Swapping residues in a nanobody against a muconolactone isomerase domain protein

The target was a muconolactone isomerase domain-containing protein from Alphaproteobacteria.

Target sequence: MQFVIFGKFNDKYAAMSPSEQKSGIEAEWAKSREYYSRGYLRAIWLFENDEGIMSLFDAESRDHMEMLLAGYPGMQQGFVTAEIRGIEPYSGFFPELAK

Starting nanobody, numbered sequentially along the chain: EVQLLESGGGLVQPGGSLRLSCAASGRIDSNWDVAWFRQAPGKERELVSEIDGDGDITYADSVKGRFTISRDNSKNTLYLQMNSLKPEDTAVYYCNAERYPNFRRLVYWGQGTLVTVSS

Here is the predicted structure of the unmutated complex.
């Protein structure tokens, strides 16, 4: 099953010291590299103007996706706010199947 | 976006002094990591000194006691006072600034200023 994750650093992150911010980002990057290597994280993009990230995941279920997201240090420490949206293939590429 | 411009490099005799400046085009406040790096011909770029976002200052062992890093936030400028210069200090000196907003590392480098220490 595929999911899109919208993630953003929140006000707790903004209140962290510069050293804590640096350590926090490095921990997030390390987890993303792990999930990428295991085939869970498939793609990640940064929004322009520092408005957060959008990532594409493969997971077994929504519960599994929630477990993967909870594995991020930023989620565990509360400095990341995230939204999970399940996604399906776009029907417009196969219009003969629409009806 | 931030642009960094170094100045103050030149030719100096051993034992002499130079003061390098780095002017920034965008505001760099105390939350930015700011640093001087240097690169001698055929060598890797190395950290000379840093003021991190917490205000902690680090010096490479080779310059400790001779170089002083400082910043003036009102002038948006980073400085490196270099005293008791040695031939091994000859290098291109680069200004660096870093910040970590919203899942990214913002990194800016200047184009460098040449310091030559020779008799």
């Amino acid at each position: 099953m595929q999911f899109v994750i919208f993630g953003k650093f929140n006000d707790k992150y903004a209140a962290m010291s510069p050293s804590e911010q640096k350590s926090g980002i490095e921990a997030e990057w390390a987890k993303s590299r792990e999930y990428y290597s295991r085939g869970y994280l498939r793609a990640i993009w940064l929004f322009e103007n520092d408005e957060g990230i959008m990532s594409l995941f493969d997971a077994e279920s929504r519960d599994h996706m929630e477990m993967l997201l909870a594995g991020y240090p930023g989620m565990q420490q509360g400095f990341v706010t995230a939204e999970i949206r399940g996604i399906e293939p776009y029907s417009g590429f196969f219009p003969e199947l629409a009806k | 976006e931030v642009q960094l411009l170094e100045s103050g490099g030149g030719l100096v005799q051993p034992g002499g002094s130079l003061r390098l400046s780095c002017a920034a085009s965008g505001r760099i406040d105390s939350n930015w990591d700011v640093a001087w790096f240097r690169q001698a011909p055929g060598k890797e770029r190395e950290l000379v000194s840093e003021i991190d976002g917490d205000g902690d200052i680090t010096y490479a062992d080779s310059v400790k006691g001779r170089f002083t890093i400082s910043r003036d936030n009102s002038k948006n400028t980073l400085y490196l006072q270099m005293n008791s210069l040695k031939p091994e200090d000859t290098a291109v000196y680069y200004c660096n600034a870093e910040r970590y907003p919203n899942f990214r590392r913002l990194v800016y480098w200047g184009q460098g200023t040449l310091v030559t220490v020779s008799s």

All structures and changes in binding described here were computed, not measured.

The first trial was Phe103→Trp, which enlarged an aromatic side chain in the nanobody's CDR3 loop. The starting design, our baseline, could not be placed reliably on the target, so Phe103 had no known partners. The variant was expected to bind about as well as the baseline. Its placement was just as uncertain, and the swap was not kept.

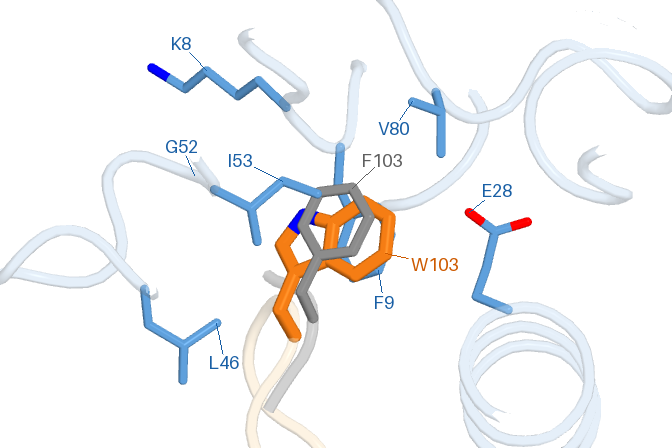
Phe103→Trp near target Phe9, Leu46, Ile53 and Val80, with the old side chain in gray, the new one in orange and target residues in blue. Each close-up shows one of several predicted models, with close polar atoms joined by dashes; the description keeps to bonds found in a majority of the models.

The second trial, Asn102→Arg, replaced a small neutral CDR3 residue, also without known contacts, with a long, positively charged one. This was expected to make a weaker binder. The complex remained unresolved, so it is only a guess that arginine was too bulky here.

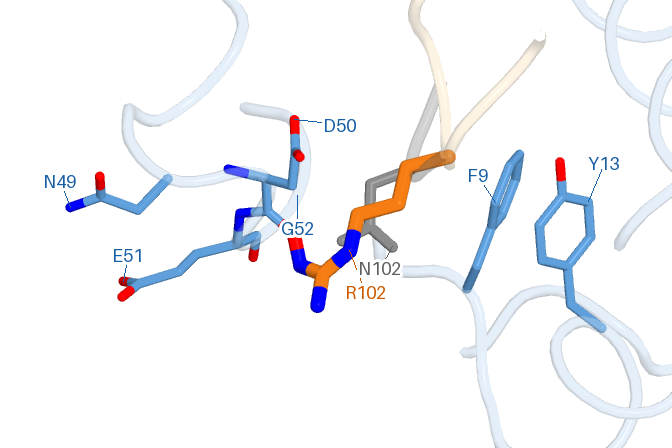
Asn102→Arg, with target residues including Phe9, Tyr13, Asp50 and Glu51.

Further along CDR3, the third trial made the swap Arg105→Tyr, trading a charge for an aromatic ring. No partner could be assigned to the arginine. Predicted binding stayed about where it was, and the nanobody still had no definite position on the target.

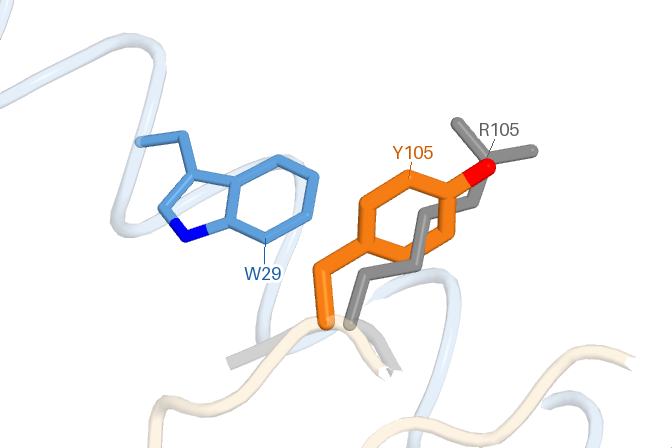
Arg105→Tyr beside target Trp29.

The fourth trial moved to CDR1 with Asn31→Phe. What the polar asparagine touched was likewise unknown. The design was expected to be neither a stronger nor a weaker binder, and the added hydrophobic ring did not settle how the two proteins met.

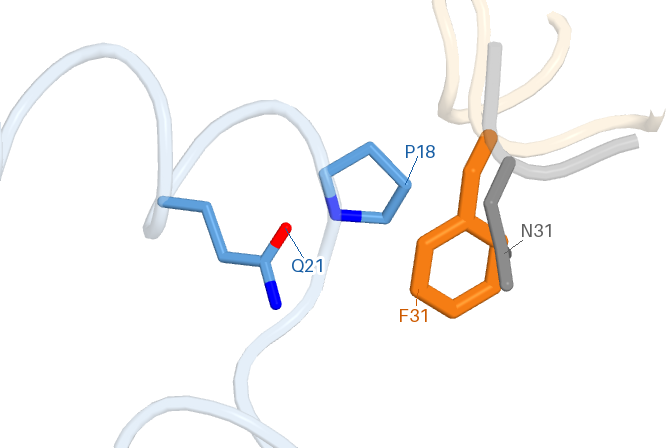
Asn31→Phe, shown with target Pro18 and Gln21.

In the fifth trial, Gly53→Gln added a side chain to a CDR2 position that had neither a side chain nor established contacts. The expectation was a weaker binder, again with no trustworthy placement. Glycine allows backbone shapes that other residues find difficult, and the loop may have needed that freedom.

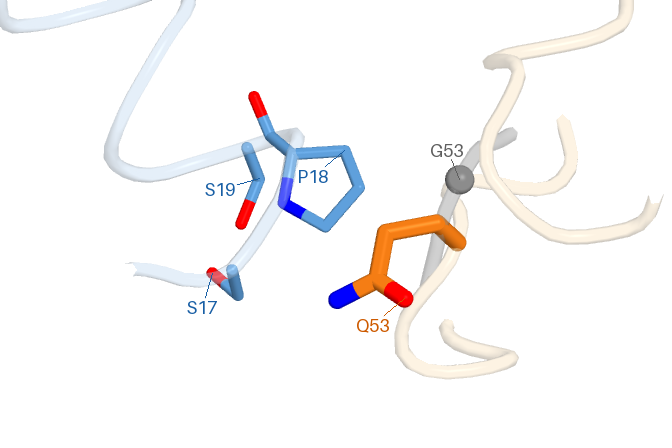
Gly53→Gln near target Ser17, Pro18 and Ser19.

The sixth trial returned to the unplaced asparagine of CDR1 with Asn31→Tyr, offering a ring with a hydroxyl group. Binding was expected to be much the same as for the baseline. No dependable contacts emerged, and so neither aromatic residue had shown an advantage at this position.

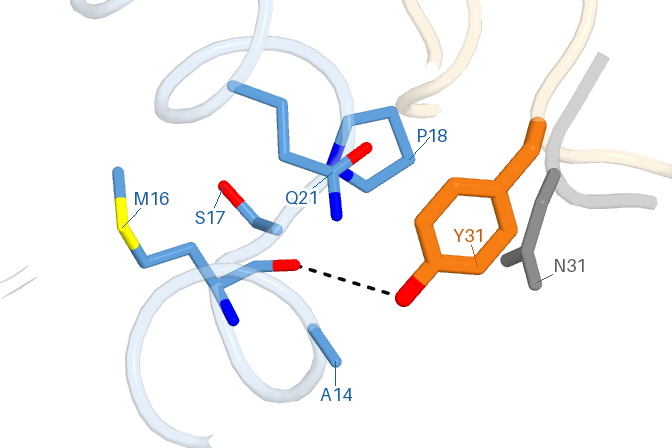
Asn31→Tyr, with target residues including Ser17, Pro18 and Gln21.

The seventh trial, Asp33→Ser, removed a negative charge from CDR1, where the aspartate had no identifiable partner. This variant was expected to be a comparable binder. Since its position on the target was also unclear, the result said little about what the charge might do in a well-defined complex. The aspartate stayed.

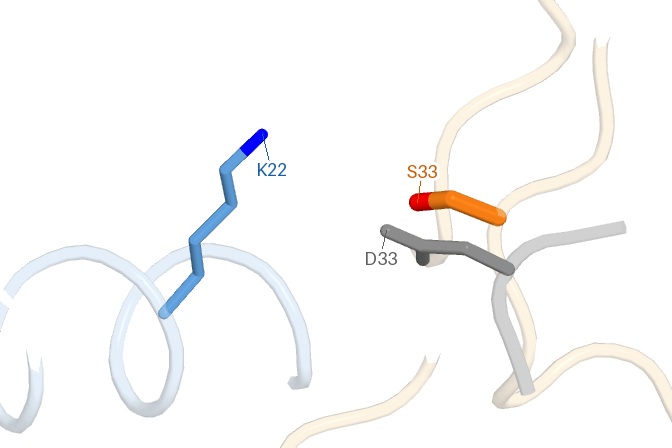
Asp33→Ser beside target Lys22.

For the eighth trial, the CDR2 glycine, still without known contacts, underwent the swap Gly53→Arg. The result was expected to be a weaker binder, and it could not be positioned with confidence. A neutral and a charged side chain had now both fared worse than glycine, which suggested a problem of room or backbone shape more than of charge.

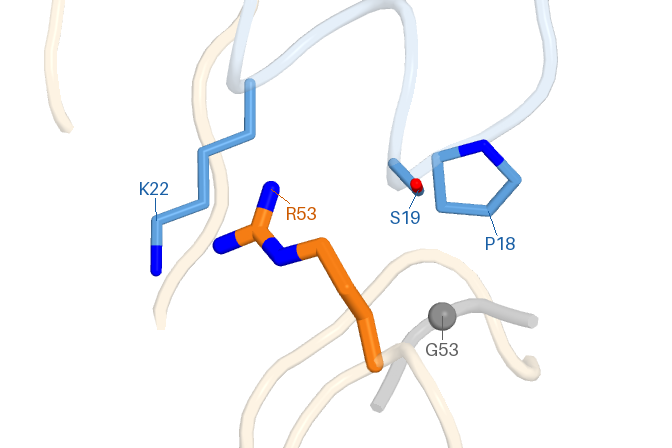
Gly53→Arg near target Pro18, Ser19 and Lys22.

The ninth trial was Pro101→His, in the middle of CDR3. The proline, like the rest of the starting design, had no contacts that could be trusted. This design was expected to be a stronger binder, and it became the baseline. The nanobody now took up a well-defined position, with His101 forming a hydrogen bond to Asp50 in a target loop. Proline restricts the backbone and cannot donate a hydrogen bond, so histidine may have helped both by freeing CDR3 and by supplying a polar partner.

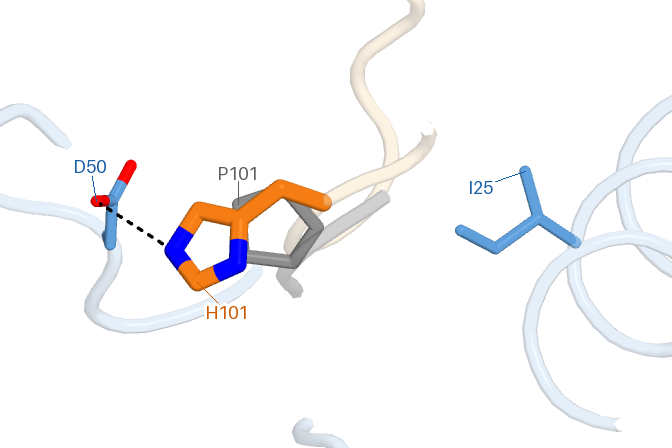
Pro101→His with target Ile25 and Asp50.

The tenth trial reversed a charge in CDR3 with Glu98→Arg. In the new baseline, the glutamate only grazed Lys22, on a target helix. The variant was expected to be a much weaker binder, and the defined placement was lost. Arginine probably set one positive charge against another. Even a residue making little direct contact can matter through its charge, because electrostatic forces reach beyond touching distance.

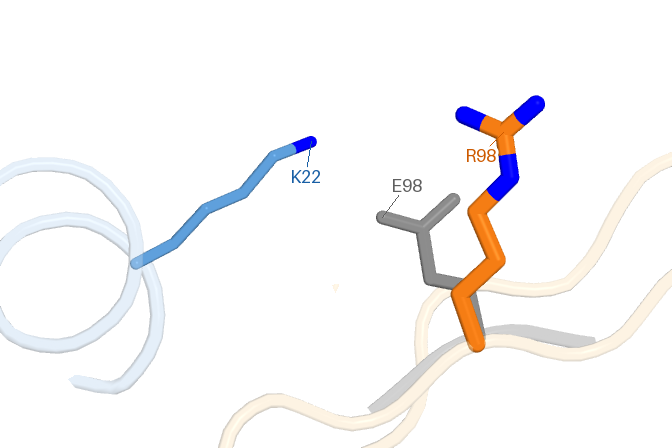
Glu98→Arg beside target Lys22.

The eleventh trial made the CDR2 swap Asp54→Tyr. The aspartate rested against target Ser19 and formed hydrogen bonds with both its side chain and its backbone. A far weaker binder was expected, and no reliable arrangement of the complex remained. A short carboxylate is well suited to accepting hydrogen bonds from a serine hydroxyl and a backbone amide together. The large tyrosine ring presumably could not reproduce that close fit.

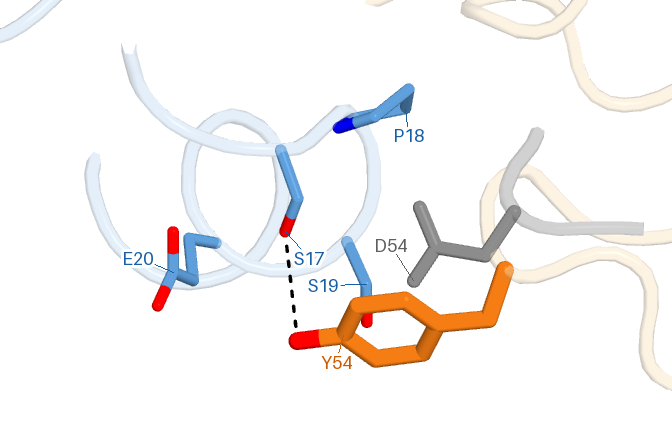
Asp54→Tyr with target Ser17, Pro18, Ser19 and Glu20.

In the twelfth trial, Asn102→Asp kept the shape of this CDR3 residue while giving it a negative charge. The asparagine lay against target Asp50 and hydrogen-bonded to its backbone. Expected binding was essentially unchanged, and the swap was not adopted. Asp102 still leaned on Asp50, but the hydrogen bond was gone and like charges sat close together. The contacts did not explain why this cost so little. Taken with the earlier arginine, which was tried on a different baseline, it hinted that size mattered more than charge here.

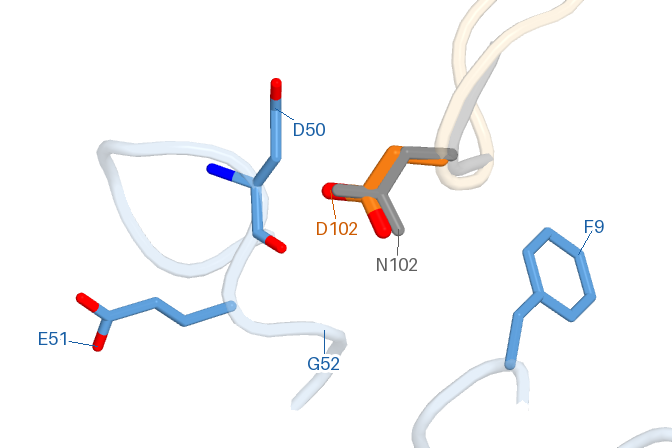
Asn102→Asp near target Phe9, Asp50, Glu51 and Gly52.

The thirteenth trial, Tyr100→Ile, exchanged an aromatic CDR3 residue for a smaller, branched one. The tyrosine lay along a target helix, against Lys22, Ile25, Glu26 and Trp29, and made a hydrogen bond to Glu26. The isoleucine version was expected to be a stronger binder and took over as the baseline. Ile100 touched the same residues without the hydrogen bond, while its neighbors rearranged. Binder Arg99 gained a hydrogen bond to target Gln21, and His101 gave up its bond to Asp50 to nestle against target Tyr13 and hydrogen-bond with it. The more compact side chain may have let the whole loop sit better, outweighing the bonds it lost.

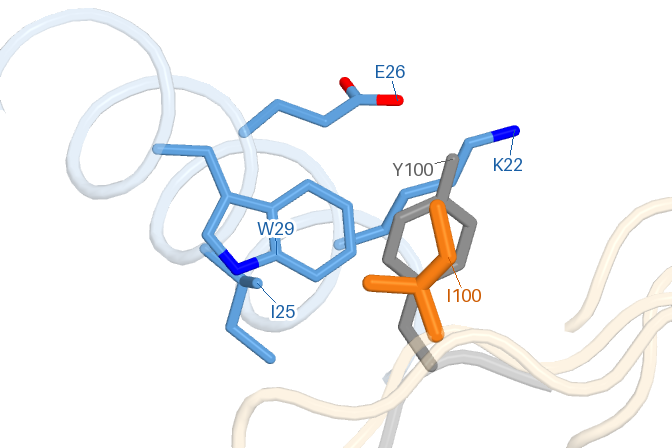
Tyr100→Ile against target Lys22, Ile25, Glu26 and Trp29.

The fourteenth trial repeated Phe103→Trp on the current baseline. Here the phenylalanine sat against Phe9, Leu46 and Ile53, hydrophobic residues on the target's strands. This time a stronger binder was expected, and the swap was carried forward. Trp103 kept those contacts and also reached target Val80, so its larger ring probably covered the nonpolar patch more fully. The same swap had made no real difference in the starting design, perhaps because extra packing could only count once the loop was properly seated.

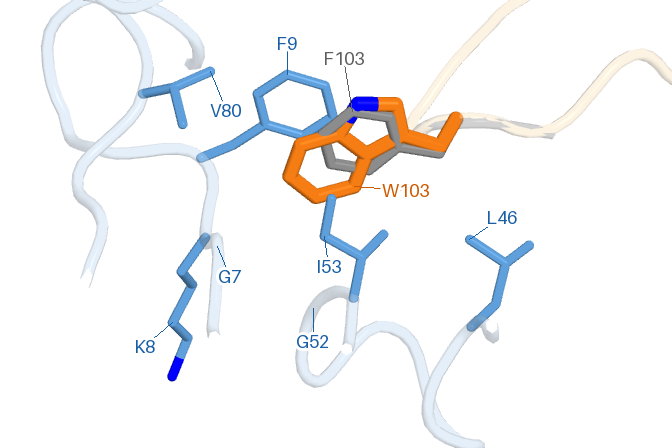
Phe103→Trp with target residues including Phe9, Leu46, Ile53 and Val80.

Next door in CDR3, the fifteenth trial was Arg104→Gln. The arginine lay against target Leu46, donated a hydrogen bond to the backbone of Phe47 and formed a salt bridge with Asp50. With glutamine, the nanobody was expected to be a much weaker binder. Gln104 retained only the contact with Leu46, and the effects spread. Binder Asp54, Arg99 and His101 lost their hydrogen bonds to target Ser17, Gln21 and Tyr13, respectively. His101 turned back to Asp50, and the backbone of Trp103 bonded to target Trp29, but these gains did not compensate. Arginine's reach and charge seemed to have anchored the loop in a way the shorter, neutral glutamine could not.

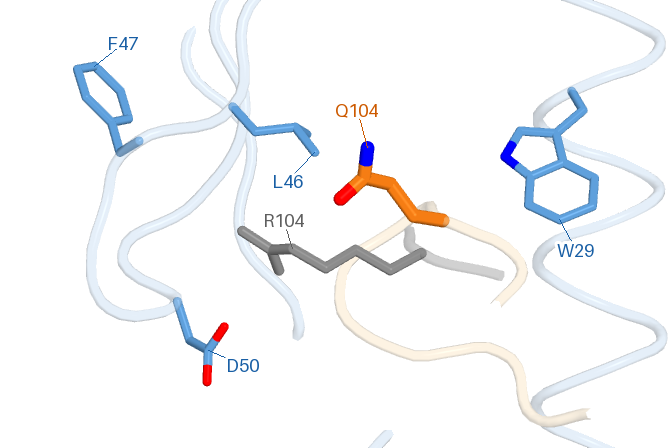
Arg104→Gln with target Trp29, Leu46, Phe47 and Asp50.

The sixteenth trial, Val107→Asp, put a negative charge near the end of CDR3, where the valine made no lasting contact with the target. The design was expected to be a stronger binder, and it became the baseline. Asp107 made no persistent contact either. Elsewhere, binder Glu98 formed a salt bridge with target Lys22, while binder Arg105 came away from target Trp29. The benefit was therefore probably indirect, perhaps through a shift in the loop's shape or charge balance.

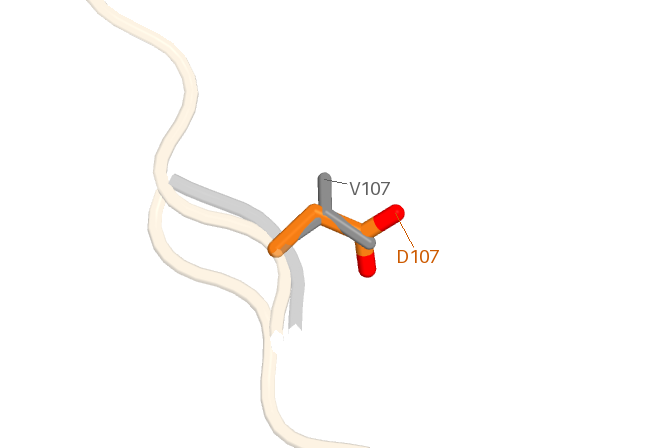
Val107→Asp, with no target residue close enough to be drawn.

That design was the best overall. It carried Pro101→His, Tyr100→Ile, Phe103→Trp and Val107→Asp, all in CDR3. It had a confidently modelled interface and was expected to be a far stronger binder than the starting nanobody.

Final sequence: EVQLLESGGGLVQPGGSLRLSCAASGRIDSNWDVAWFRQAPGKERELVSEIDGDGDITYADSVKGRFTISRDNSKNTLYLQMNSLKPEDTAVYYCNAERIHNWRRLDYWGQGTLVTVSS

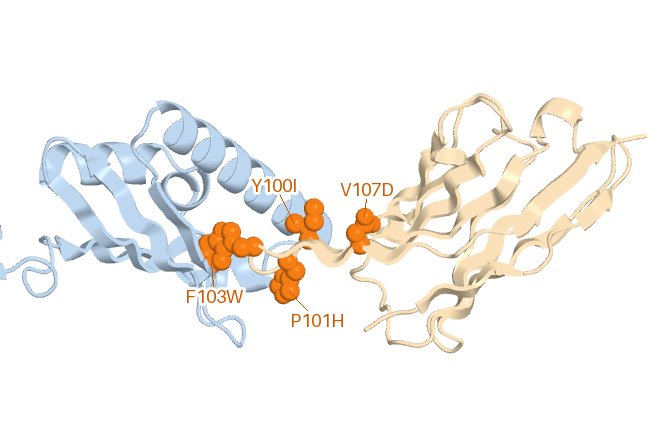
The whole final complex, with the target in pale blue, the nanobody in pale orange and the side chains that differ from the start as orange spheres.

So what did this target want from a binder? The predictions favored hydrophobic CDR3 side chains sized to their sites: a large tryptophan at 103 for target Phe9, Leu46, Ile53 and Val80, and a compact isoleucine at 100 for the helix face around Ile25 and Trp29. Between them, they favored histidine over proline at 101, where it met target Tyr13, and a small residue at 102, where asparagine hydrogen-bonded to Tyr13 through its backbone and also bonded to Asp50.

Around that core, the predictions favored matched polar partners. Binder Arg104 supplied a long, positive side chain for target Asp50 and the Phe47 backbone. Binder Glu98 and Asp33 offered negative charges to target Lys22, although Asp33 was only tested before the complex was well defined. In CDR2, the short, acidic Asp54 bonded to target Ser17 and Ser19, with Asp52 also bonding to Ser19. Binder Arg99 met target Gln21, Asn31 rested on Pro18, and aspartate was preferred to valine at 107 without directly contacting the target.

The changes to avoid, by these predictions, were above all a positive charge at 98, a bulky ring at 54 and a shorter, neutral residue at 104, followed by long side chains in place of Gly53 or Asn102.